# Designing a minibinder against a dihydrodipicolinate synthase family protein

A phenylalanine sits in a loop of the target, flanked by isoleucine and glycine, offering a binder both a hydrophobic ring and nearby backbone to hydrogen-bond with. The target is a dihydrodipicolinate synthase family protein from Agromyces sp. Soil535, and the sequence may represent one domain. All structures and binding outcomes here are computed, and none is measured.

Target sequence: MNTIATETGLGIVLQDYPVASRVSVTSSHVIEIVGRSDAIVAVKSEAPPTSVAISDITTATDLPVFGGLGGLGLLDELAAGSAGAMTGFSFPEVLSRVVTAWRSGGYEDARTHYIEWLPLVNFEAQPGIGIAIRKASLHLRGIFGSEAVREPGPTMTDVLWSMLRQHHRFLPTHNGRN

Starting 71-residue binder: SFVFSALANDDGEAVVYYEGEIYDFSDNDSSDPDRRFERLPDGTVVVTFRDANGNRVVFVIDQDGSFVIIR

In silico complex, binder last:
């Protein structure tokens, strides 16, 4: 579990991020930590199965709980009581529209908005390469000036670029809201 | 607010989505005390900005793409 504490009166987001080790943090442990600290103002929960973990934490605390994992579980995490998402998806405003649709129209409205973007959400969620794909997608959006393909670690291949451009070709059109 | 997002690249750029707005950062724009970019020795990126209400917000962005918000 990764937590950054602040000493200035600012709130702290407790981040429950599973580490590939023999030690893991359970929902019970997160609930205990939150109960002992007035400085924690939210929880980011990414421990699979995420909708179970979120349901446990939201049942036991009054704090908002956010999902992550690129928004891949967003619809089910909302149904489990999450407040929204803290994640690196390349169209975060789309995730915001899904959450807004959930709050105004419930499951069916959120599902309708979400499903159009799920192919890109899923493509970006691939282990080991997802960060590179997100950087490339932000570059295609014009938000990053650099293609960022020479970074340490895995980089975009011609195959991944071709797939990413195909995903971008099929993105939904919105009335000037993009 | 319901969605927060952040990512930084190795070319001195970062982006944050906070309270419905996208904020861009570059390491060559560090002259503005209300819009700062700093890369720490371990590769962590710290960006600072003021939100729409003038409140100072800090994002701490890890090399592996996770982030935290300090407000």
């Amino acid at each position: 579990m990764n937590t950054i504490a602040t000493e200035t009166g600012l709130g702290i987001v407790l981040q429950d991020y599973p580490v590939a080790s023999r030690v893991s943090v359970t929902s019970s442990h997160v609930i205990e930590i939150v109960g002992r600290s007035d400085a924690i103002v939210a929880v980011k929960s990414e421990a699979p199965p995420t909708s179970v973990a979120i349901s446990d934490i939201t049942t036991a605390t009054d704090l908002p709980v956010f999902g992550g994992l690129g928004g891949l579980g967003l619809l089910d995490e909302l149904a489990a009581g999450s407040a929204g998402a803290m994640t690196g998806f390349s169209f975060p405003e789309v995730l915001s529209r899904v959450v807004t649709a959930w709050r105004s129209g419930g499951y069916e409205d959120a599902r309708t908005h979400y499903i159009e973007w799920l192919p890109l959400v899923n493509f970006e969620a691939q282990p080991g390469i997802g960060i590179a794909i997100r950087k490339a997608s932000l570059h295609l959006r014009g938000i990053f000036g650099s293609e960022a393909v020479r970074e340490p670690g895995p980089t975009m291949t011609d195959v991944l670029w071709s797939m990413l451009r195909q995903h971008h070709r099929f993105l939904p059109t919105h009335n000037g809201r993009n | 607010s319901f969605v927060f997002s952040a990512l930084a690249n190795d070319d001195g750029e970062a982006v944050v989505y906070y309270e419905g707005e996208i904020y861009d950062f570059s390491d060559n724009d560090s002259s503005d005390p209300d819009r700062r970019f700093e890369r720490l020795p371990d590769g962590t990126v710290v960006v600072t900005f003021r939100d729409a209400n003038g409140n100072r917000v800090v994002f701490v962005i890890d090399q592996d793409g996770s982030f935290v918000i300090i407000r």

The binder's N-terminal segment pairs with the target strand spanning Ala85 to Thr87, then turns back beside target Phe144. Each round mutates the parent, the best binder so far.

## Round 1: Phe2His/Asn53Asp/Gln63Asp

Binder Phe2 packs against target Val99 and Arg103. Of the other two loop residues, Asn53 has no stable contact and Gln63 grazes target Ile131. The variant is expected to bind on par with the parent, which stays. His2 loses Val99 but hydrogen-bonds to Arg103, possibly an even trade.

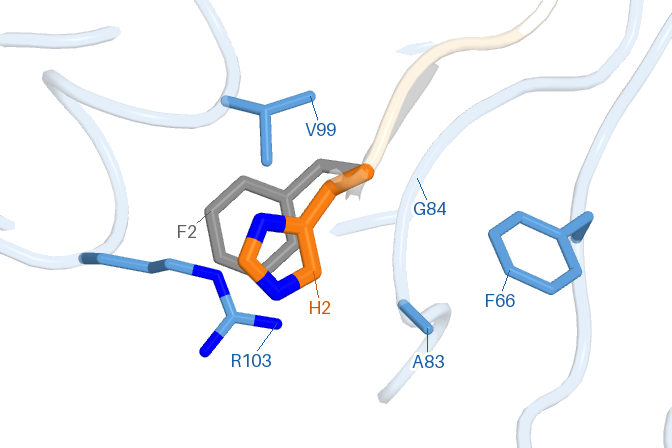
Phe2His near target Val99 and Arg103, with the old side chain gray, the new one orange and target residues blue. In every panel, a dashed line is a polar contact in that particular model; the text goes by what most predictions agree on, which may be fewer bonds.

## Round 2: Ala6Ser/Leu7Glu/Asp64Ile

In the binder's first strand, Leu7 packs against target Arg134, Lys135, Leu138 and Phe144. Ala6 and loop residue Asp64 hardly reach the target. The predicted effect is highly unfavorable, and the parent stays. No reliable pose emerges. Burying a charge in place of Leu7 is a plausible cause, though untested alone.

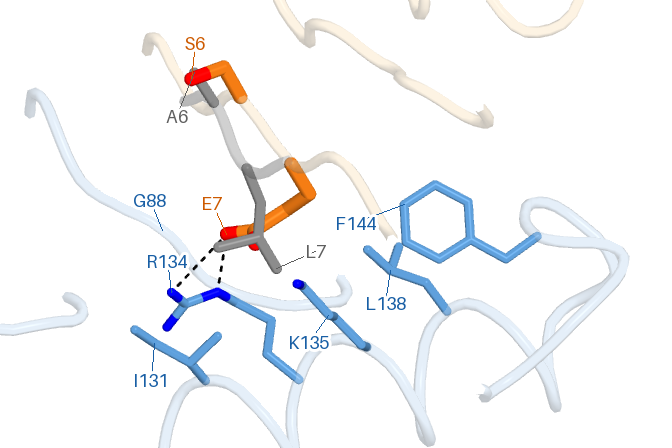
Leu7Glu and Ala6Ser near target Arg134, Lys135, Leu138 and Phe144.

## Round 3: Phe2Pro/Asp10Glu/Ser66Asp

Binder Phe2 rests on target Val99 and Arg103, Asp10 lies near the like-charged target Glu151, and Ser66 brushes target Gln15. Together the mutations boost predicted binding, giving a new parent. Pro2 keeps Val99 and a backbone hydrogen bond to target Ala85, Glu10 touches target Arg150, and Asp66 hydrogen-bonds to Gln15. Binder Ser1 gains a bond to target Ser96. Reduced repulsion may help, but credit cannot be divided.

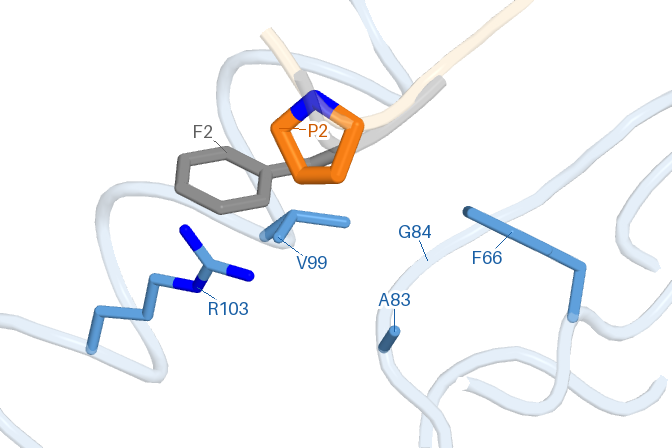
Phe2Pro near target Ala83, Val99 and Arg103.

## Round 4: Glu13Arg

Glu13, in the binder's second strand, packs on target Phe144 and hydrogen-bonds to the backbone of Gly145 and Ser146. The mutation is predicted to harm binding and is dropped. Arg13 loses both bonds, probably because arginine cannot replace a carboxylate as an acceptor for backbone NH groups.

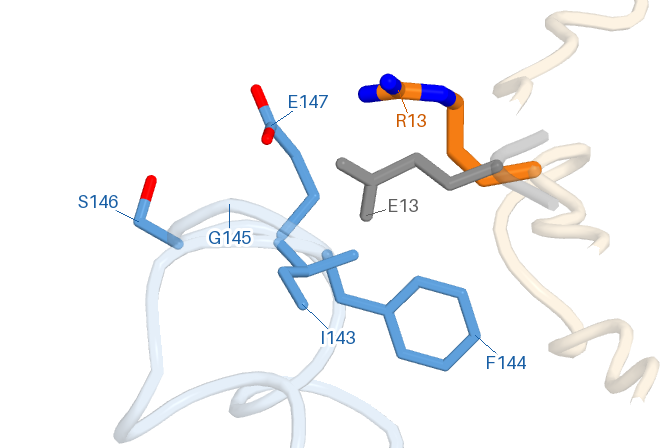
Glu13Arg beside target Phe144, Gly145 and Ser146.

## Round 5: Ser5Ala/Gln63Asp/Asp66Phe

Binder Ser5 hydrogen-bonds to the backbone of target Thr87, Asp66 bonds to target Gln15, and Gln63 has no lasting contact. Predicted binding is impaired, so the parent stays. Both bonds disappear, Phe66 of the binder packs on target Met86 and Thr87, and the pose shifts. The new packing may not repay the lost polar contacts.

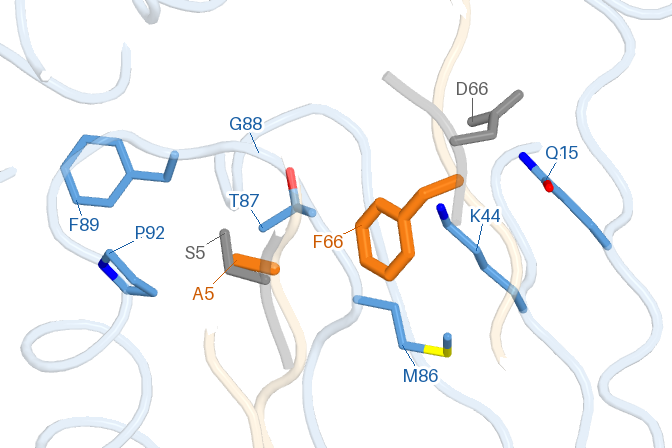
Asp66Phe and Ser5Ala near target Gln15, Met86, Thr87 and Pro92.

## Round 6: Ser1Leu/Ala8Trp

Binder Ser1 hydrogen-bonds to target Ser96, while Ala8 skims target Lys135 and Phe144. The variant is predicted to underperform the parent and is discarded. Leu1 loses the bond, and Trp8 still only skims the target, so the added bulk apparently buys little.

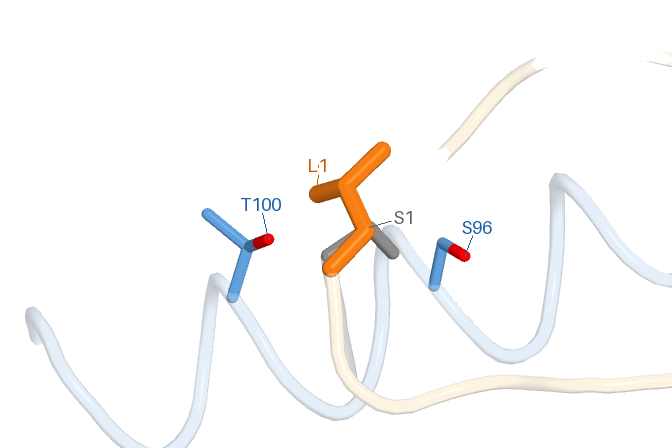
Ser1Leu near target Ser96 and Thr100.

## Round 7: Ser5Thr

Binder Ser5 touches target Pro92 and bonds to the Thr87 backbone. The variant is predicted to show weaker binding than the parent, which stays. Thr5 packs on both residues but loses the hydrogen bond. Its extra methyl group may keep the hydroxyl from aligning.

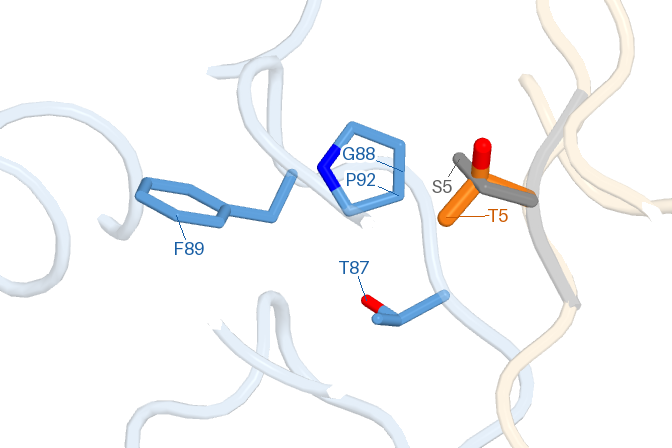
Ser5Thr near target Thr87 and Pro92.

## Round 8: Ala6Val/Tyr17Lys/Val68Leu

Binder Tyr17 lies against target Pro92, Glu93 and Ser96 on a helix, hydrogen-bonding to the serine. Ala6 grazes target Thr87, and Val68 touches target Thr6. The predicted effect is strongly unfavorable, and the parent stays. The model finds no dependable pose. Losing the aromatic ring could be responsible, as could crowding by the two enlarged residues.

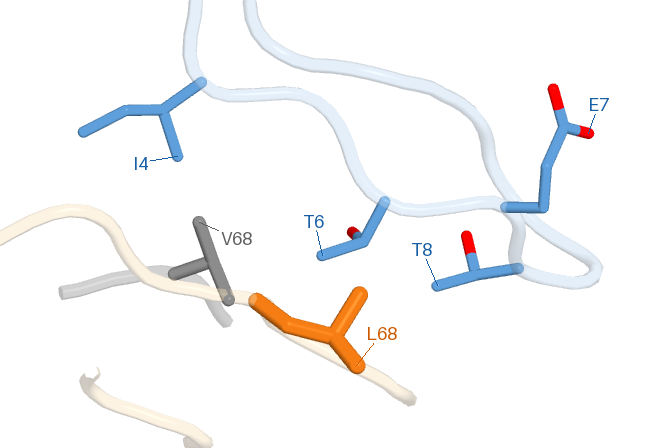
Val68Leu near target Thr6 and Thr8, with the variant laid onto the parent's pose.

## Round 9: Ile70Leu

Ile70, in the binder's last strand, packs on target Thr8. The mutation leaves predicted binding about the same and is not kept. Leu70 only brushes target Thr6, Glu7 and Leu10, suggesting that the original packing contributes little.

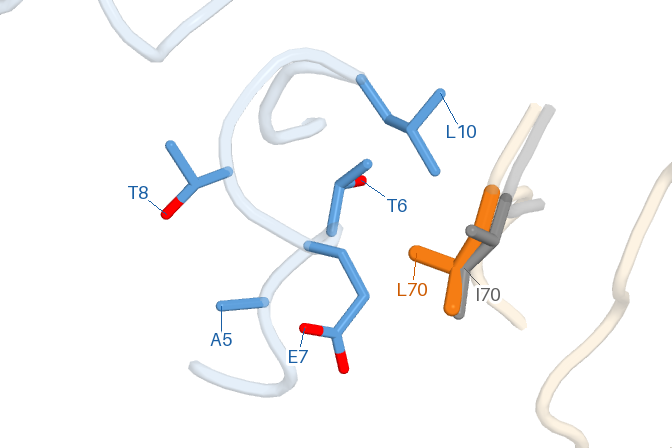
Ile70Leu near target Thr6, Thr8 and Leu10.

## Round 10: Pro2Tyr/Ser5Thr/Arg71Leu

Binder Pro2 touches target Val99, Ser5 bonds to target Thr87, and the terminal Arg71 rests on target Leu10. The combination is predicted to be harmful and is dropped. Tyr2 trades Val99 for target Arg103, Leu71 loses contact, and Thr5 again lacks the bond. Ser5Thr, unfavorable alone, may be explanation enough.

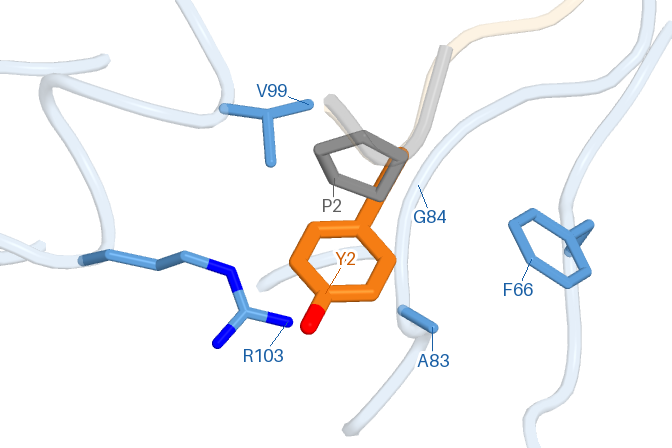
Pro2Tyr near target Val99 and Arg103.

## Round 11: Ile70Asn

Binder Ile70 still packs on target Thr8. Predicted binding is improved, and the variant becomes the parent. Asn70 touches target Pro18, while binder Ile69 gains target Leu14 and Met86, and Val3 gains target Pro92. Binder Asp66 and Val68 lose their contacts with target Gln15 and Thr6, respectively. The benefit may come from the strand settling differently.

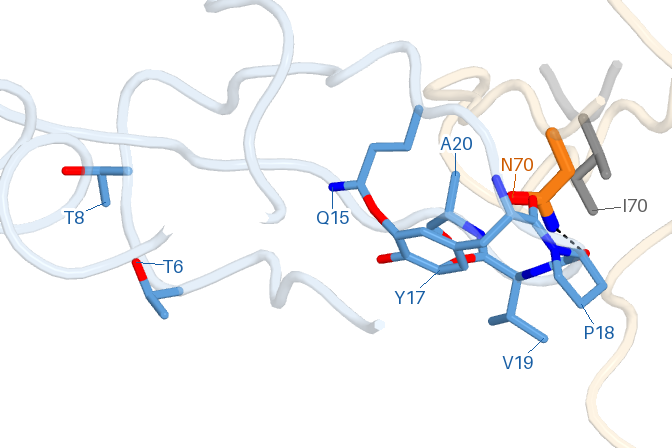
Ile70Asn near target Thr8, Gln15 and Pro18.

## Round 12: Asp24Pro/Gln63Asp

Binder Asp24, in the third strand, grazes target Ile143, and Gln63 grazes target Arg150. The variant is predicted to outperform the parent and replaces it. Neither new residue makes a firm contact, but binder Ile22 now packs on Ile143, while Asn70 leaves target Pro18. The effect is probably indirect and cannot be assigned to either mutation.

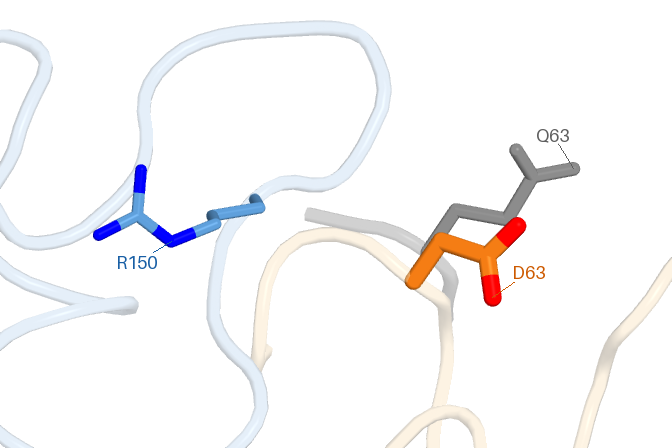
Gln63Asp near target Arg150.

## Round 13: Glu13Val

Binder Glu13 still bonds to the backbone of target Gly145 and Ser146. The variant is expected to show far weaker binding, so the parent stays. Val13 packs on target Phe144 but cannot make those bonds. Binder Glu10 also loses the salt bridge it had formed with target Lys135, and a new one from Asp63 to target Arg150 does not appear to compensate.

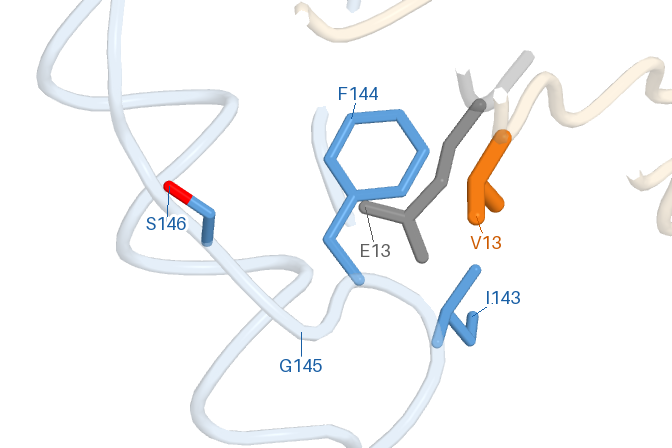
Glu13Val beside target Phe144, Gly145 and Ser146.

## Round 14: Asp11Tyr/Glu13Leu/Asp64Leu

Binder Asp11, in a loop, and Glu13 both hydrogen-bond to target Ser146, while Asp64 skims target Ile131. The predicted effect is very unfavorable, and the parent stays. Tyr11 makes only glancing contacts, and Leu13 keeps just target Phe144. Again, hydrophobic packing seems a poor substitute for hydrogen bonds to this loop.

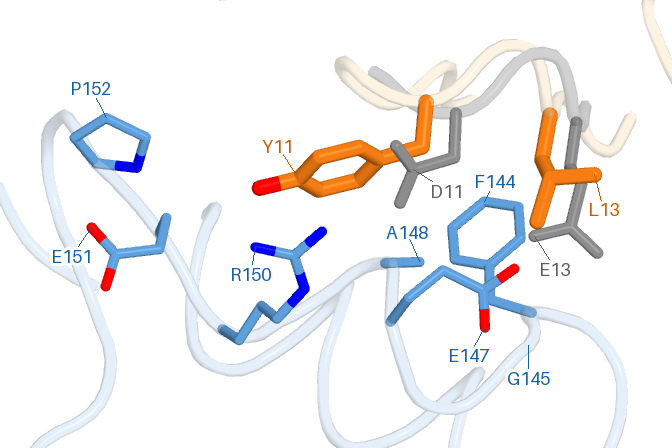
Asp11Tyr and Glu13Leu near target Phe144, Gly145 and Arg150.

## Round 15: Ala8Leu

Binder Ala8 lightly touches target Lys135. The mutation sharply reduces predicted binding and is discarded. Leu8 gains a backbone hydrogen bond to Lys135, but binder Asn9 and Glu10 lose their packing and salt bridge with that lysine. The larger side chain may distort the neighboring turn.

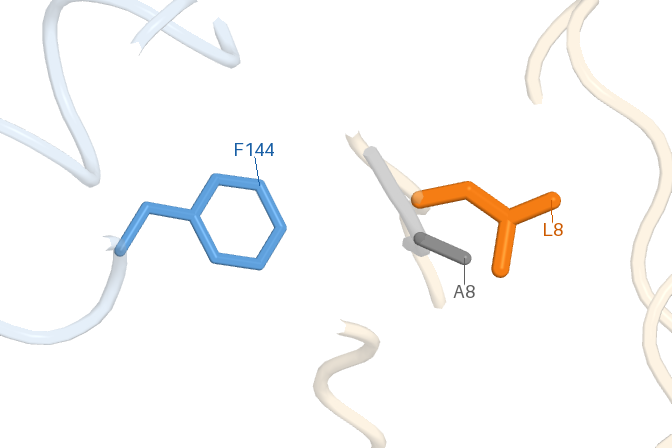
Ala8Leu near target Phe144.

## Round 16: Tyr17Trp

Binder Tyr17 packs on target Pro92, Glu93 and Ser96. The mutation is predicted to be detrimental, and the parent stays. Trp17 still hydrogen-bonds to Ser96 but no longer packs against it, hinting that the larger ring fits the helix less well.

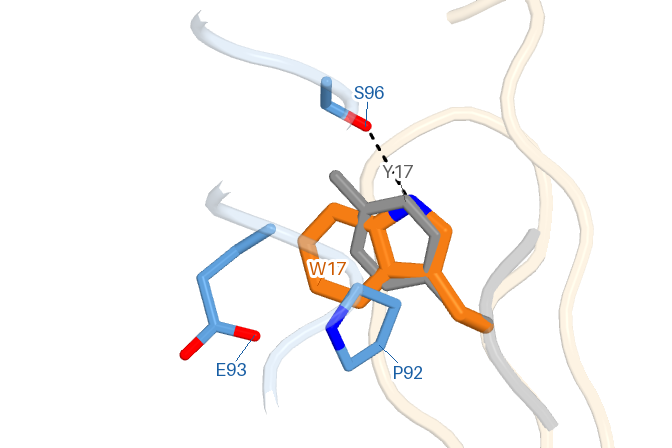
Tyr17Trp against target Pro92, Glu93 and Ser96.

## Round 17: Val15Leu

Val15, in the binder's second strand, packs on target Ile143 and Phe144. Predicted binding is impaired, so the parent stays. Leu15 touches the same residues, leaving the loss unexplained by contacts, although valine generally suits strands better.

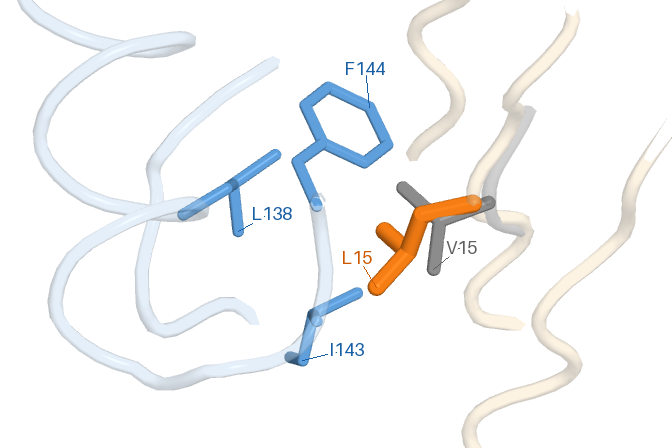
Val15Leu near target Leu138, Ile143 and Phe144.

## The resulting design

The best binder comes from round 12 and carries Phe2Pro/Asp10Glu/Asp24Pro/Gln63Asp/Ser66Asp/Ile70Asn. It is predicted to bind much better than the starting design, with a confidently modelled interface.

Final sequence: SPVFSALANEDGEAVVYYEGEIYPFSDNDSSDPDRRFERLPDGTVVVTFRDANGNRVVFVIDDDGDFVINR

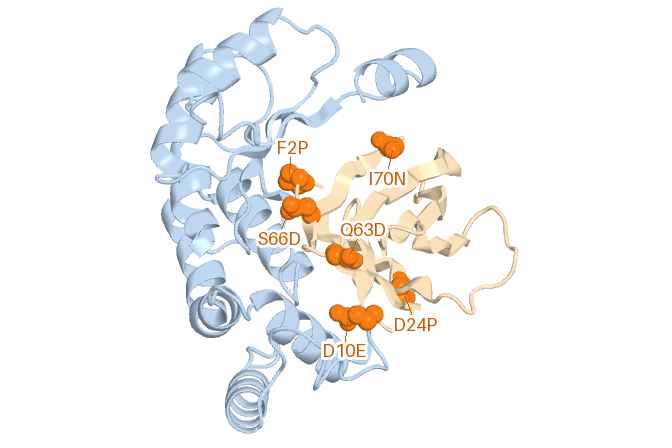
The final complex, with the target pale blue, the binder pale orange and the mutated side chains as orange spheres.

## What the target wants

The predictions favor a binder that pairs its backbone with target Ala85 and Thr87 through positions 2 and 4, with Phe4 packed against target Phe66 and Met86. Beside this pairing, they favor a small hydroxyl at binder position 5, where even threonine loses the hydrogen bond.

At the target loop, the clearest preference is for binder Glu13, which rests on Phe144 and bonds to the backbone of Gly145 and Ser146. Binder Asp11 and Glu10 add polar links to target Ser146 and Lys135, though neither is tested alone.

Binder Leu7, Val15 and Tyr17 supply packing against the target's helices and loop, and the predictions favor keeping their shapes. Near the binder's C-terminus, they prefer asparagine to isoleucine at position 70. They disfavor extra bulk at positions 5, 8, 15 and 17, and trading the hydrogen bonds at position 13 for hydrophobic contact or a positive charge.